# Nanobody variants against a VCBS repeat-containing protein

The nanobody covers a surface built largely from loops on a VCBS repeat-containing protein from Flavobacteriaceae. Strand residues and a stretch of helix complete the site, which mixes charged, polar and hydrophobic side chains. All structures and binding outcomes here come from computation, not experiment.

Target sequence: MVDSKTSKKTLGFQEKQNSVVQDLQGFIPEGYAIIRSGGKFNKVKADLNTDGIYDYVVLLSNGMESKDYADATRVTLAIFEGQTDGTFKLKNQTGNLTYAFIYTAVEQRLKVINNTVIILRHQSMRHDYELKFKYEADYDDYMLIGSDYNNYGNAMHIGAGNVSTNFVFGVRNETIDYIKTTYLNTVLQPISVVNADNVYDLISD

Starting nanobody: QLQLVESGGGLVQAGGSMRLSCAASRNIEHLVMGWHRQAPGKQRELVAKISRVRIYYADSVKGRFTISRDNTKNTVYLQMNSLKVEDTAVYYCAAVDRSISLDYWGQGTQVTVSS

Computed backbone of the complex, before any changes:
């Protein structure tokens, strides 16, 4: 058994991926793997729904390149809730978060604060955003509770701007030269609503 | 990857109307679409834009111009009424795909408003 410790240092890419997903074995969809950002896997263990049993939130990618934009690499944020028998159940996930994962101009990072607030950071050349998700008992689901959007400029927006939204209180502040406040209804949207086709409507429009 | 082709420009008398069209090579439903114009000796300016949730007009065209889209035809329109000589410009269709941070531009169509 001399090689068990040494073989961890000689593990190939496939063996490292298998080691990272081991406690989620059989629950990750076929063809998907947990993605890395800054050399770290986007896998966070926390009691996300405060039931006393540890859960996982992960960023998953199919990693496939495609010249057809509709078939491009897909990225999803997925939540696996721990069960009393030691298994995990996929509770919910986002839709596809980007059609541009294969471009180096787009990066996704995952963290959890206070064991319960899931933060997804999306960084590109022309903007960045953060989305905040939290389990909400009244919905029995993980809901979009906040966002921050920074626009660096494009054909439809000639200056840098920030849009910060609290979805729980229905307050949106847009800052360019002045703060402009907009009020929203307070019906929360579940994490499954969020995808690359609608995220900008949710967080900036 | 996205091509935009404008049509409908030309010569029109002041007070007249004209409709510009912009045909896109793929689905536009989740894009921000818009029209810019550039008059001789002036900077290019945003005239109107449309997303799923909002429409914007520059003050100089508010009440006279209407932007609309037909997602089934992947086409955006600019209806221009009560045209003024000052509206003379090359009009450009533009699109922003925020999911990949790319801007797209058409080749432009000339609109000339004669007095």
């Amino acid at each position: 058994m001399v090689d068990s410790k040494t073989s961890k240092k000689t593990l190939g890419f496939q063996e490292k991926q298998n080691s990272v997903v081991q406690d989620l074995q059989g629950f990750i969809p076929e063809g998907y793997a947990i993605i890395r950002s800054g050399g770290k896997f986007n896998k966070v263990k926390a009691d996300l729904n405060t039931d006393g049993i540890y859960d996982y939130v992960v960023l998953l990618s199919n990693g496939m390149e495609s010249k057809d934009y509709a078939d491009a690499t897909r990225v999803t944020l997925a939540i696996f809730e721990g069960q009393t028998d030691g298994t995990f159940k996929l509770k919910n996930q986002t839709g596809n978060l980007t059609y541009a994962f294969i471009y180096t101009a787009v990066e996704q990072r995952l963290k959890v604060i206070n064991n319960t607030v899931i933060i997804l950071r999306h960084q590109s050349m022309r903007h960045d955003y953060e989305l905040k998700f939290k389990y909400e008992a009244d919905y029995d689901d993980y809901m979009l509770i906040g966002s921050d959007y920074n626009n660096y400029g494009n054909a439809m927006h000639i200056g840098a701007g920030n849009v910060s939204t609290n979805f729980v209180f229905g307050v949106r502040n847009e800052t360019i030269d002045y703060i402009k406040t907009t009020y929203l209804n307070t019906v929360l949207q579940p994490i499954s609503v969020v995808n690359a086709d609608n995220v900008y409507d949710l967080i900036s429009d | 990857q996205l091509q935009l082709v404008e049509s409908g420009g030309g010569l029109v008398q002041a007070g007249g109307s004209m409709r510009l069209s912009c045909a896109a090579s793929r689905n536009i439903e989740h894009l921000v679409m818009g029209w810019h114009r550039q008059a001789p000796g002036k900077q290019r300016e945003l005239v109107a834009k449309i997303s799923r949730v909002r429409i914007y007009y520059a003050d100089s065209v508010k009440g006279r111009f209407t932007i609309s889209r037909d997602n089934t035809k992947n086409t955006v329109y600019l209806q221009m009424n009560s045209l003024k000589v000052e509206d003379t410009a090359v009009y450009y269709c533009a699109a922003v795909d925020r999911s990949i941070s790319l801007d797209y531009w058409g080749q432009g169509t000339q609109v000339t408003v004669s007095s």

Numbering is sequential along each chain and follows no antibody scheme. Every substitution is in the binder, and each variant is built on the current lead, initially the starting nanobody.

## CDR2 and CDR3 on the target's helix and loops

For the R52S/I100M variant, predicted affinity falls relative to the current lead. Before the change, R52 in CDR2 forms a salt bridge with target D201, and I100 in CDR3 rests against target Y69 and A100. The variant cannot be placed reliably. Losing the charge pair may matter, but the effects of the substitutions cannot be separated.

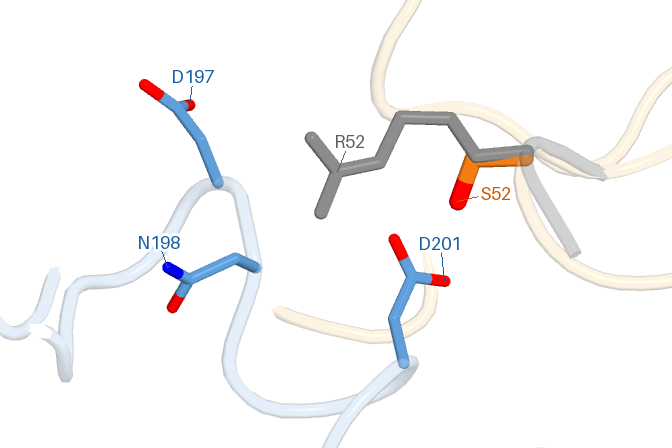
R52S laid onto the earlier pose, with the old side chain gray, the new one orange, and target D197, N198 and D201 blue. In every panel, a dashed line is a polar contact in that particular model; the text counts only contacts that most of the models share.

The R98Y variant is a weaker predicted binder than the current lead. R98 in CDR3 lies against target Y200, bridges to target D201 and D205, and hydrogen-bonds through its backbone to target H127 and Y200. Tyrosine yields no dependable pose, plausibly because a neutral ring cannot complement this acidic patch.

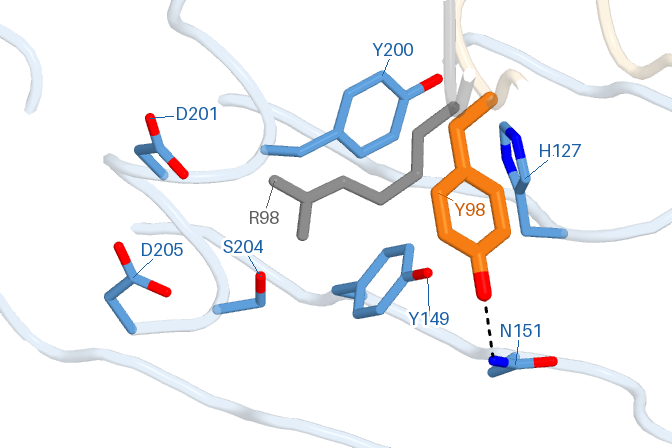
R98Y among target H127, Y200, D201 and D205.

For predicted binding, S101D is highly beneficial, and this variant becomes the current lead. Serine already hydrogen-bonds to target S124 and H127 and touches target R126. Aspartate keeps these contacts and adds hydrogen bonds to the backbone of target M125 and R126, suggesting that the loop's amide groups suit a carboxylate. Elsewhere, binder L46 meets target M156, while binder K49 and R54 gain salt bridges to target D177.

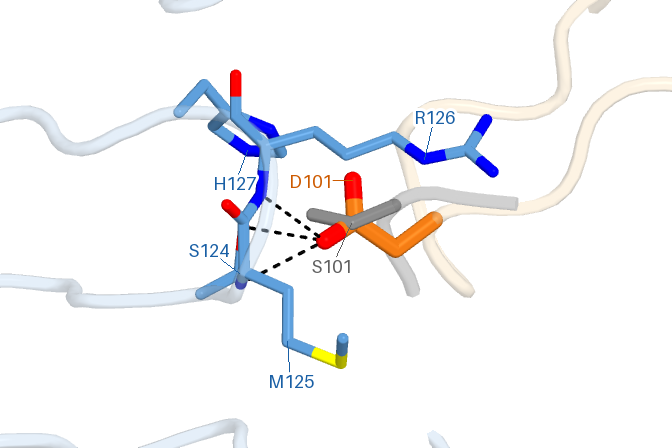
S101D beside target S124, M125, R126 and H127.

Carrying I100D, the nanobody is expected to bind far worse than the current lead. Isoleucine sits against target Y69, whereas aspartate only grazes target F101 and T104. The contacts just gained by binder L46, K49 and R54 also disappear. A charge is probably costly to shield from water among these aromatic rings.

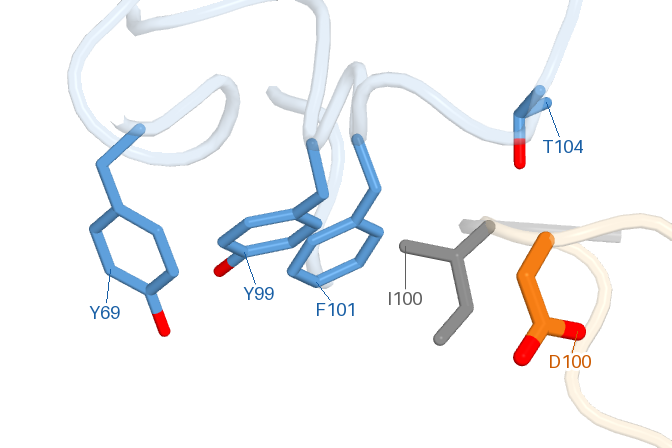
I100D with target Y69, Y99, F101 and T104.

For the S99Q variant, computed affinity rises, making it the current lead. Glutamine retains serine's contacts with target Y99 and A196 and adds a hydrogen bond to the latter's backbone. The longer side chain appears to reach a partner that serine cannot.

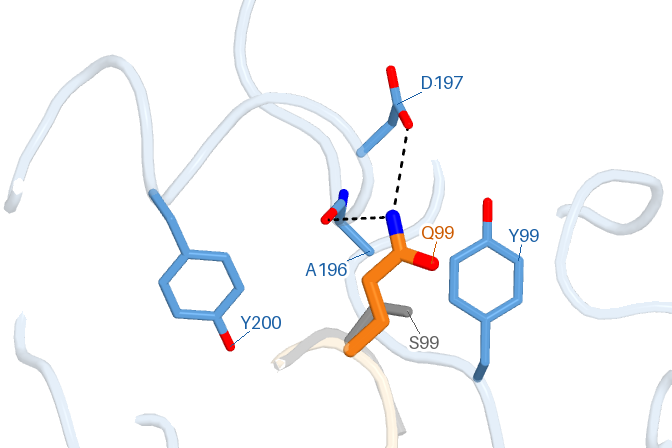
S99Q near target Y99, A196, D197 and Y200.

## CDR2, CDR1 and the patches around target M156 and D197

The K49I variant is modelled as a much weaker binder than the current lead. Lysine lies along target M156, hydrogen-bonds to its backbone and pairs with target D177. Isoleucine keeps only the packing, which suggests that the charged tip matters. Binder L46 also leaves target M156, and binder R52 and R54 lose salt bridges to target D197 and D177, respectively.

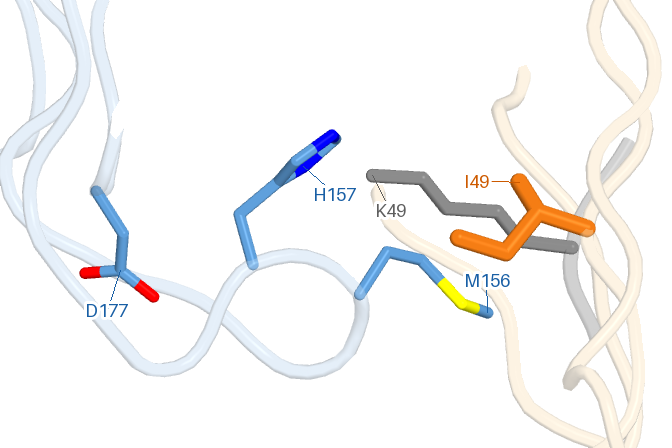
K49I with target M156, H157 and D177.

As far as predicted binding goes, H30Y/I100T is beneficial, and both substitutions enter the current lead. In CDR1, tyrosine settles against target D197, which histidine only brushes in the preceding lead. Threonine keeps isoleucine's contact with target F101 but gives up target Y69. The gain comes despite binder R52 losing its hydrogen bond and salt bridge to target D197, and neither substitution can be credited alone.

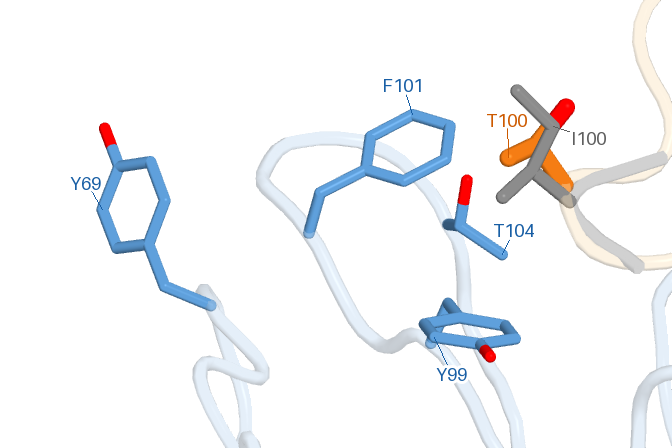
I100T with target Y69, Y99, F101 and T104.

With Y30K/V32G, the nanobody is predicted to bind far worse than the current lead. Lysine stays against target D197 and adds a salt bridge to it. Glycine, however, scarcely reaches target M156, where valine packs, and binder L46 loses that methionine too. Lost hydrophobic contact may outweigh the new charge pair, although neither change is isolated.

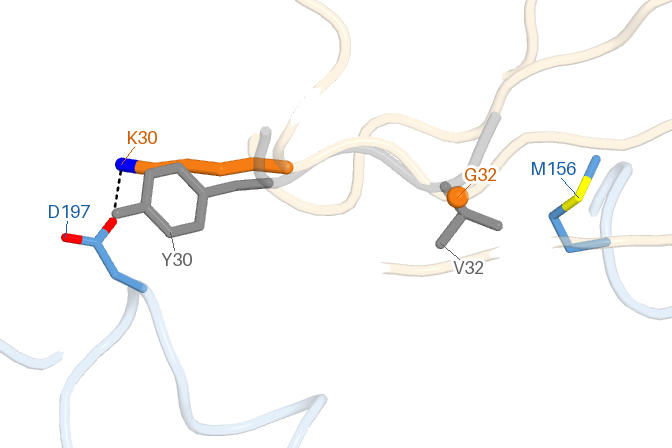
Y30K/V32G with target M156 and D197.

## CDR3 between target R126 and Y200

For the R98Y/D101E variant, predicted affinity falls far below that of the current lead, and the binding geometry is uncertain. The pair removes the arginine that bridges to target D205 and lengthens the acid that bonds to the target's S124–H127 loop. Glutamate may overreach, but R98Y is already unfavorable alone in the starting design, so its partner's share is unclear.

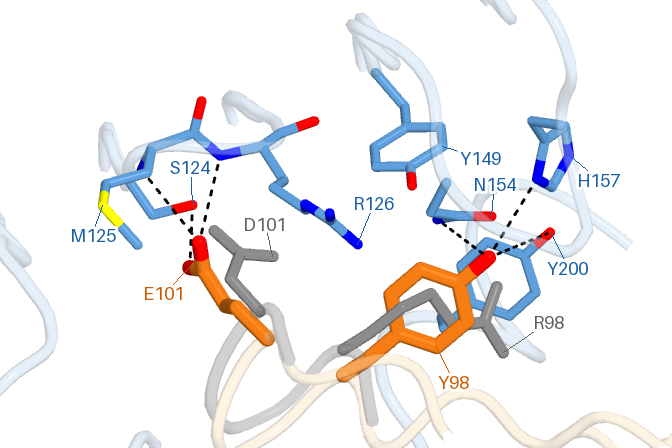
R98Y/D101E with target S124, M125, R126 and Y200.

The Q99V/D101W variant is a far weaker computed binder than the current lead. In the lead, binder Q99 hydrogen-bonds to target D197 and the A196 backbone, which valine's side chain cannot do. Tryptophan replaces the loop-binding carboxylate with a bulky ring. Either could hurt, and no trustworthy pose is available to distinguish them.

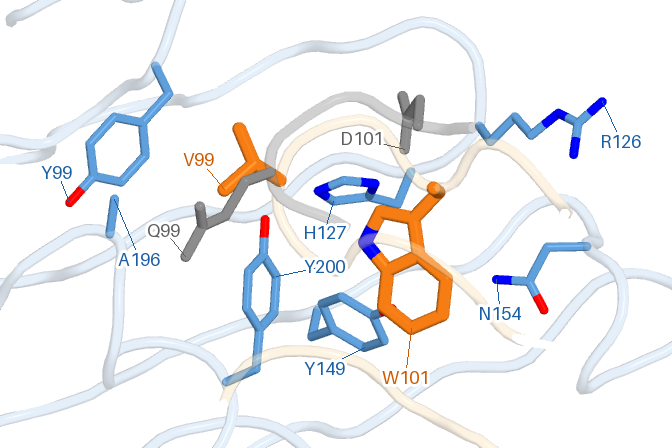
Q99V/D101W laid onto the earlier pose, with target Y99, R126, H127 and A196.

For modelled binding, the reversion D101S is strongly detrimental. Serine still touches target R126 and bonds to target H127, but the hydrogen bonds to target S124 and the M125 and R126 backbone vanish. The nanobody shifts, losing contacts with target M156, D177 and D201. This supports a role for aspartate in holding the wider interface in place.

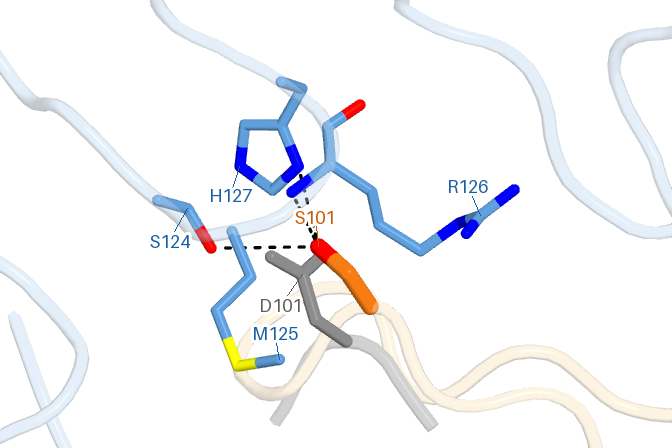
D101S beside target S124, M125, R126 and H127.

Carrying R98A/D103M, the nanobody is expected to bind much worse than the current lead. Binder D103 pairs with target R126 and hydrogen-bonds to the target A155 backbone, while binder R98 pairs with target D205. Both replacements are uncharged, and their placement is unresolved. Lost charge complementarity is a likely cause, though the cost of D103M alone is unknown.

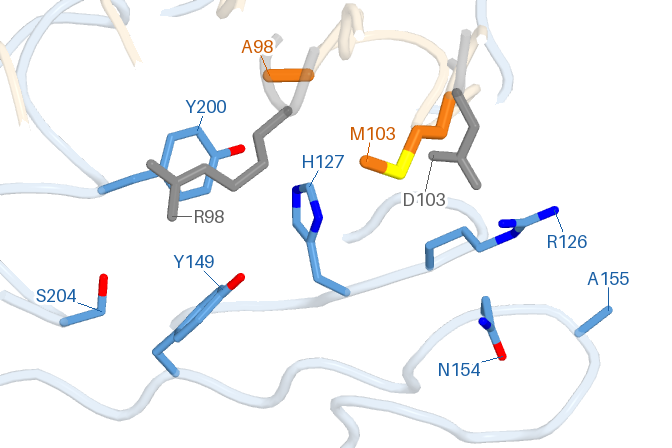
R98A/D103M among target R126, N154, A155 and Y200.

## CDR1 and CDR3 against the target's loops

For the Y30D variant, computed affinity drops steeply relative to the current lead. A ring resting on target D197 gives way to a nearby negative charge, so repulsion is a reasonable explanation. Binder R52 and R54 gain hydrogen bonds to the target backbone, but binder K49, R54 and Y56 lose interactions with target D177.

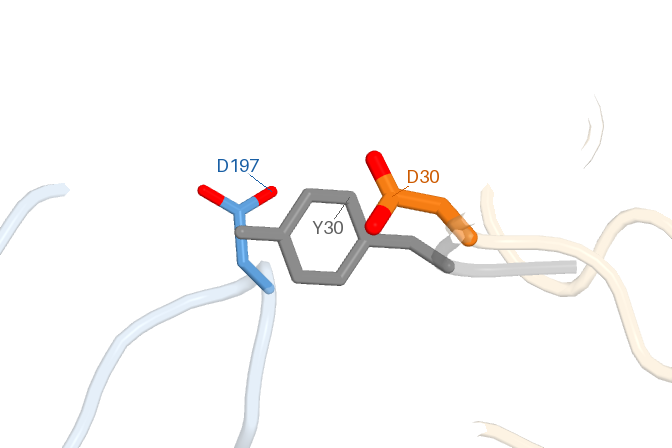
Y30D next to target D197.

The D101Y variant is a far weaker predicted binder than the current lead. Aspartate's hydrogen-bond network with the target's S124–H127 loop depends on its compact carboxylate, which a large, neutral phenol is unlikely to replace. The modelled complex is too uncertain to assign new contacts.

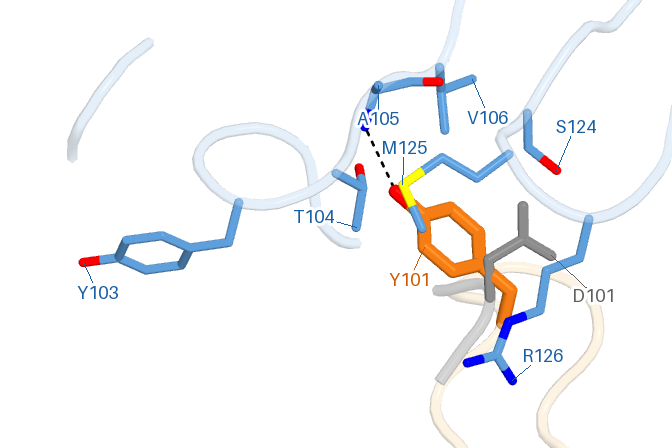
D101Y with target T104, S124, M125 and R126.

In terms of predicted binding, A94S is strongly detrimental. Alanine, at the base of CDR3, only skims target A155 and M156, and serine makes no consistent contact, so direct interactions hardly explain the size of the loss. The effect may be indirect: binder V32 and L46 lose their packing with target M156, and binder H36 loses its hydrogen bond to the target A155 backbone.

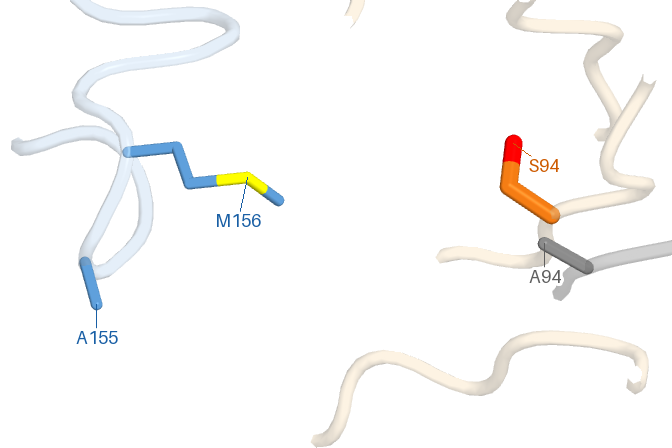
A94S near target A155 and M156.

## The whole interface

The best design of the series carries H30Y/S99Q/I100T/S101D. It is predicted to bind far better than the starting nanobody, with a confidently modelled interface.

Final sequence: QLQLVESGGGLVQAGGSMRLSCAASRNIEYLVMGWHRQAPGKQRELVAKISRVRIYYADSVKGRFTISRDNTKNTVYLQMNSLKVEDTAVYYCAAVDRQTDLDYWGQGTQVTVSS

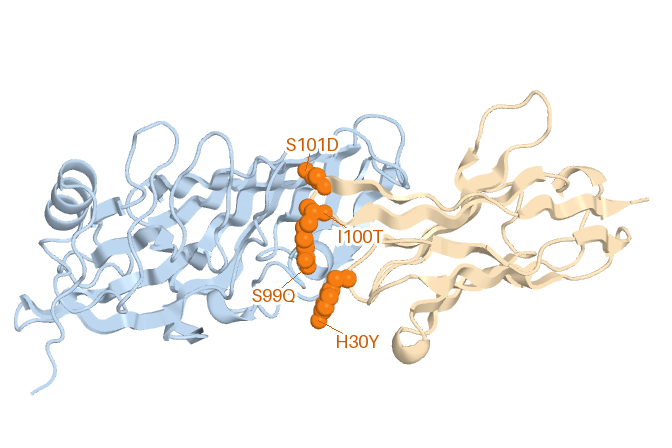
The final complex, with the target pale blue, the binder pale orange, and the H30Y/S99Q/I100T/S101D side chains as orange spheres.

The predictions most clearly favor aspartate at binder position 101, bonded to both side chains and backbone of the target's S124–H127 loop. They also favor positive charges facing the target's acids, with binder K49 at target D177 and binder R98 at target D205, and a glutamine at position 99 that reaches the target A196 backbone. Binder Y30 and T100 are favored as a pair.

Around target A155 and M156, the preferred models keep binder A94 and the hydrophobic contacts of binder V32, L46, V96 and W105. Binder R52 and D103 supply further salt bridges, although they, like V32, are changed only alongside another residue.

The predictions disfavor aspartate at binder position 30 or 100, serine or tyrosine at 101, serine at 94, and the uncharged replacements tried at 49 and 98.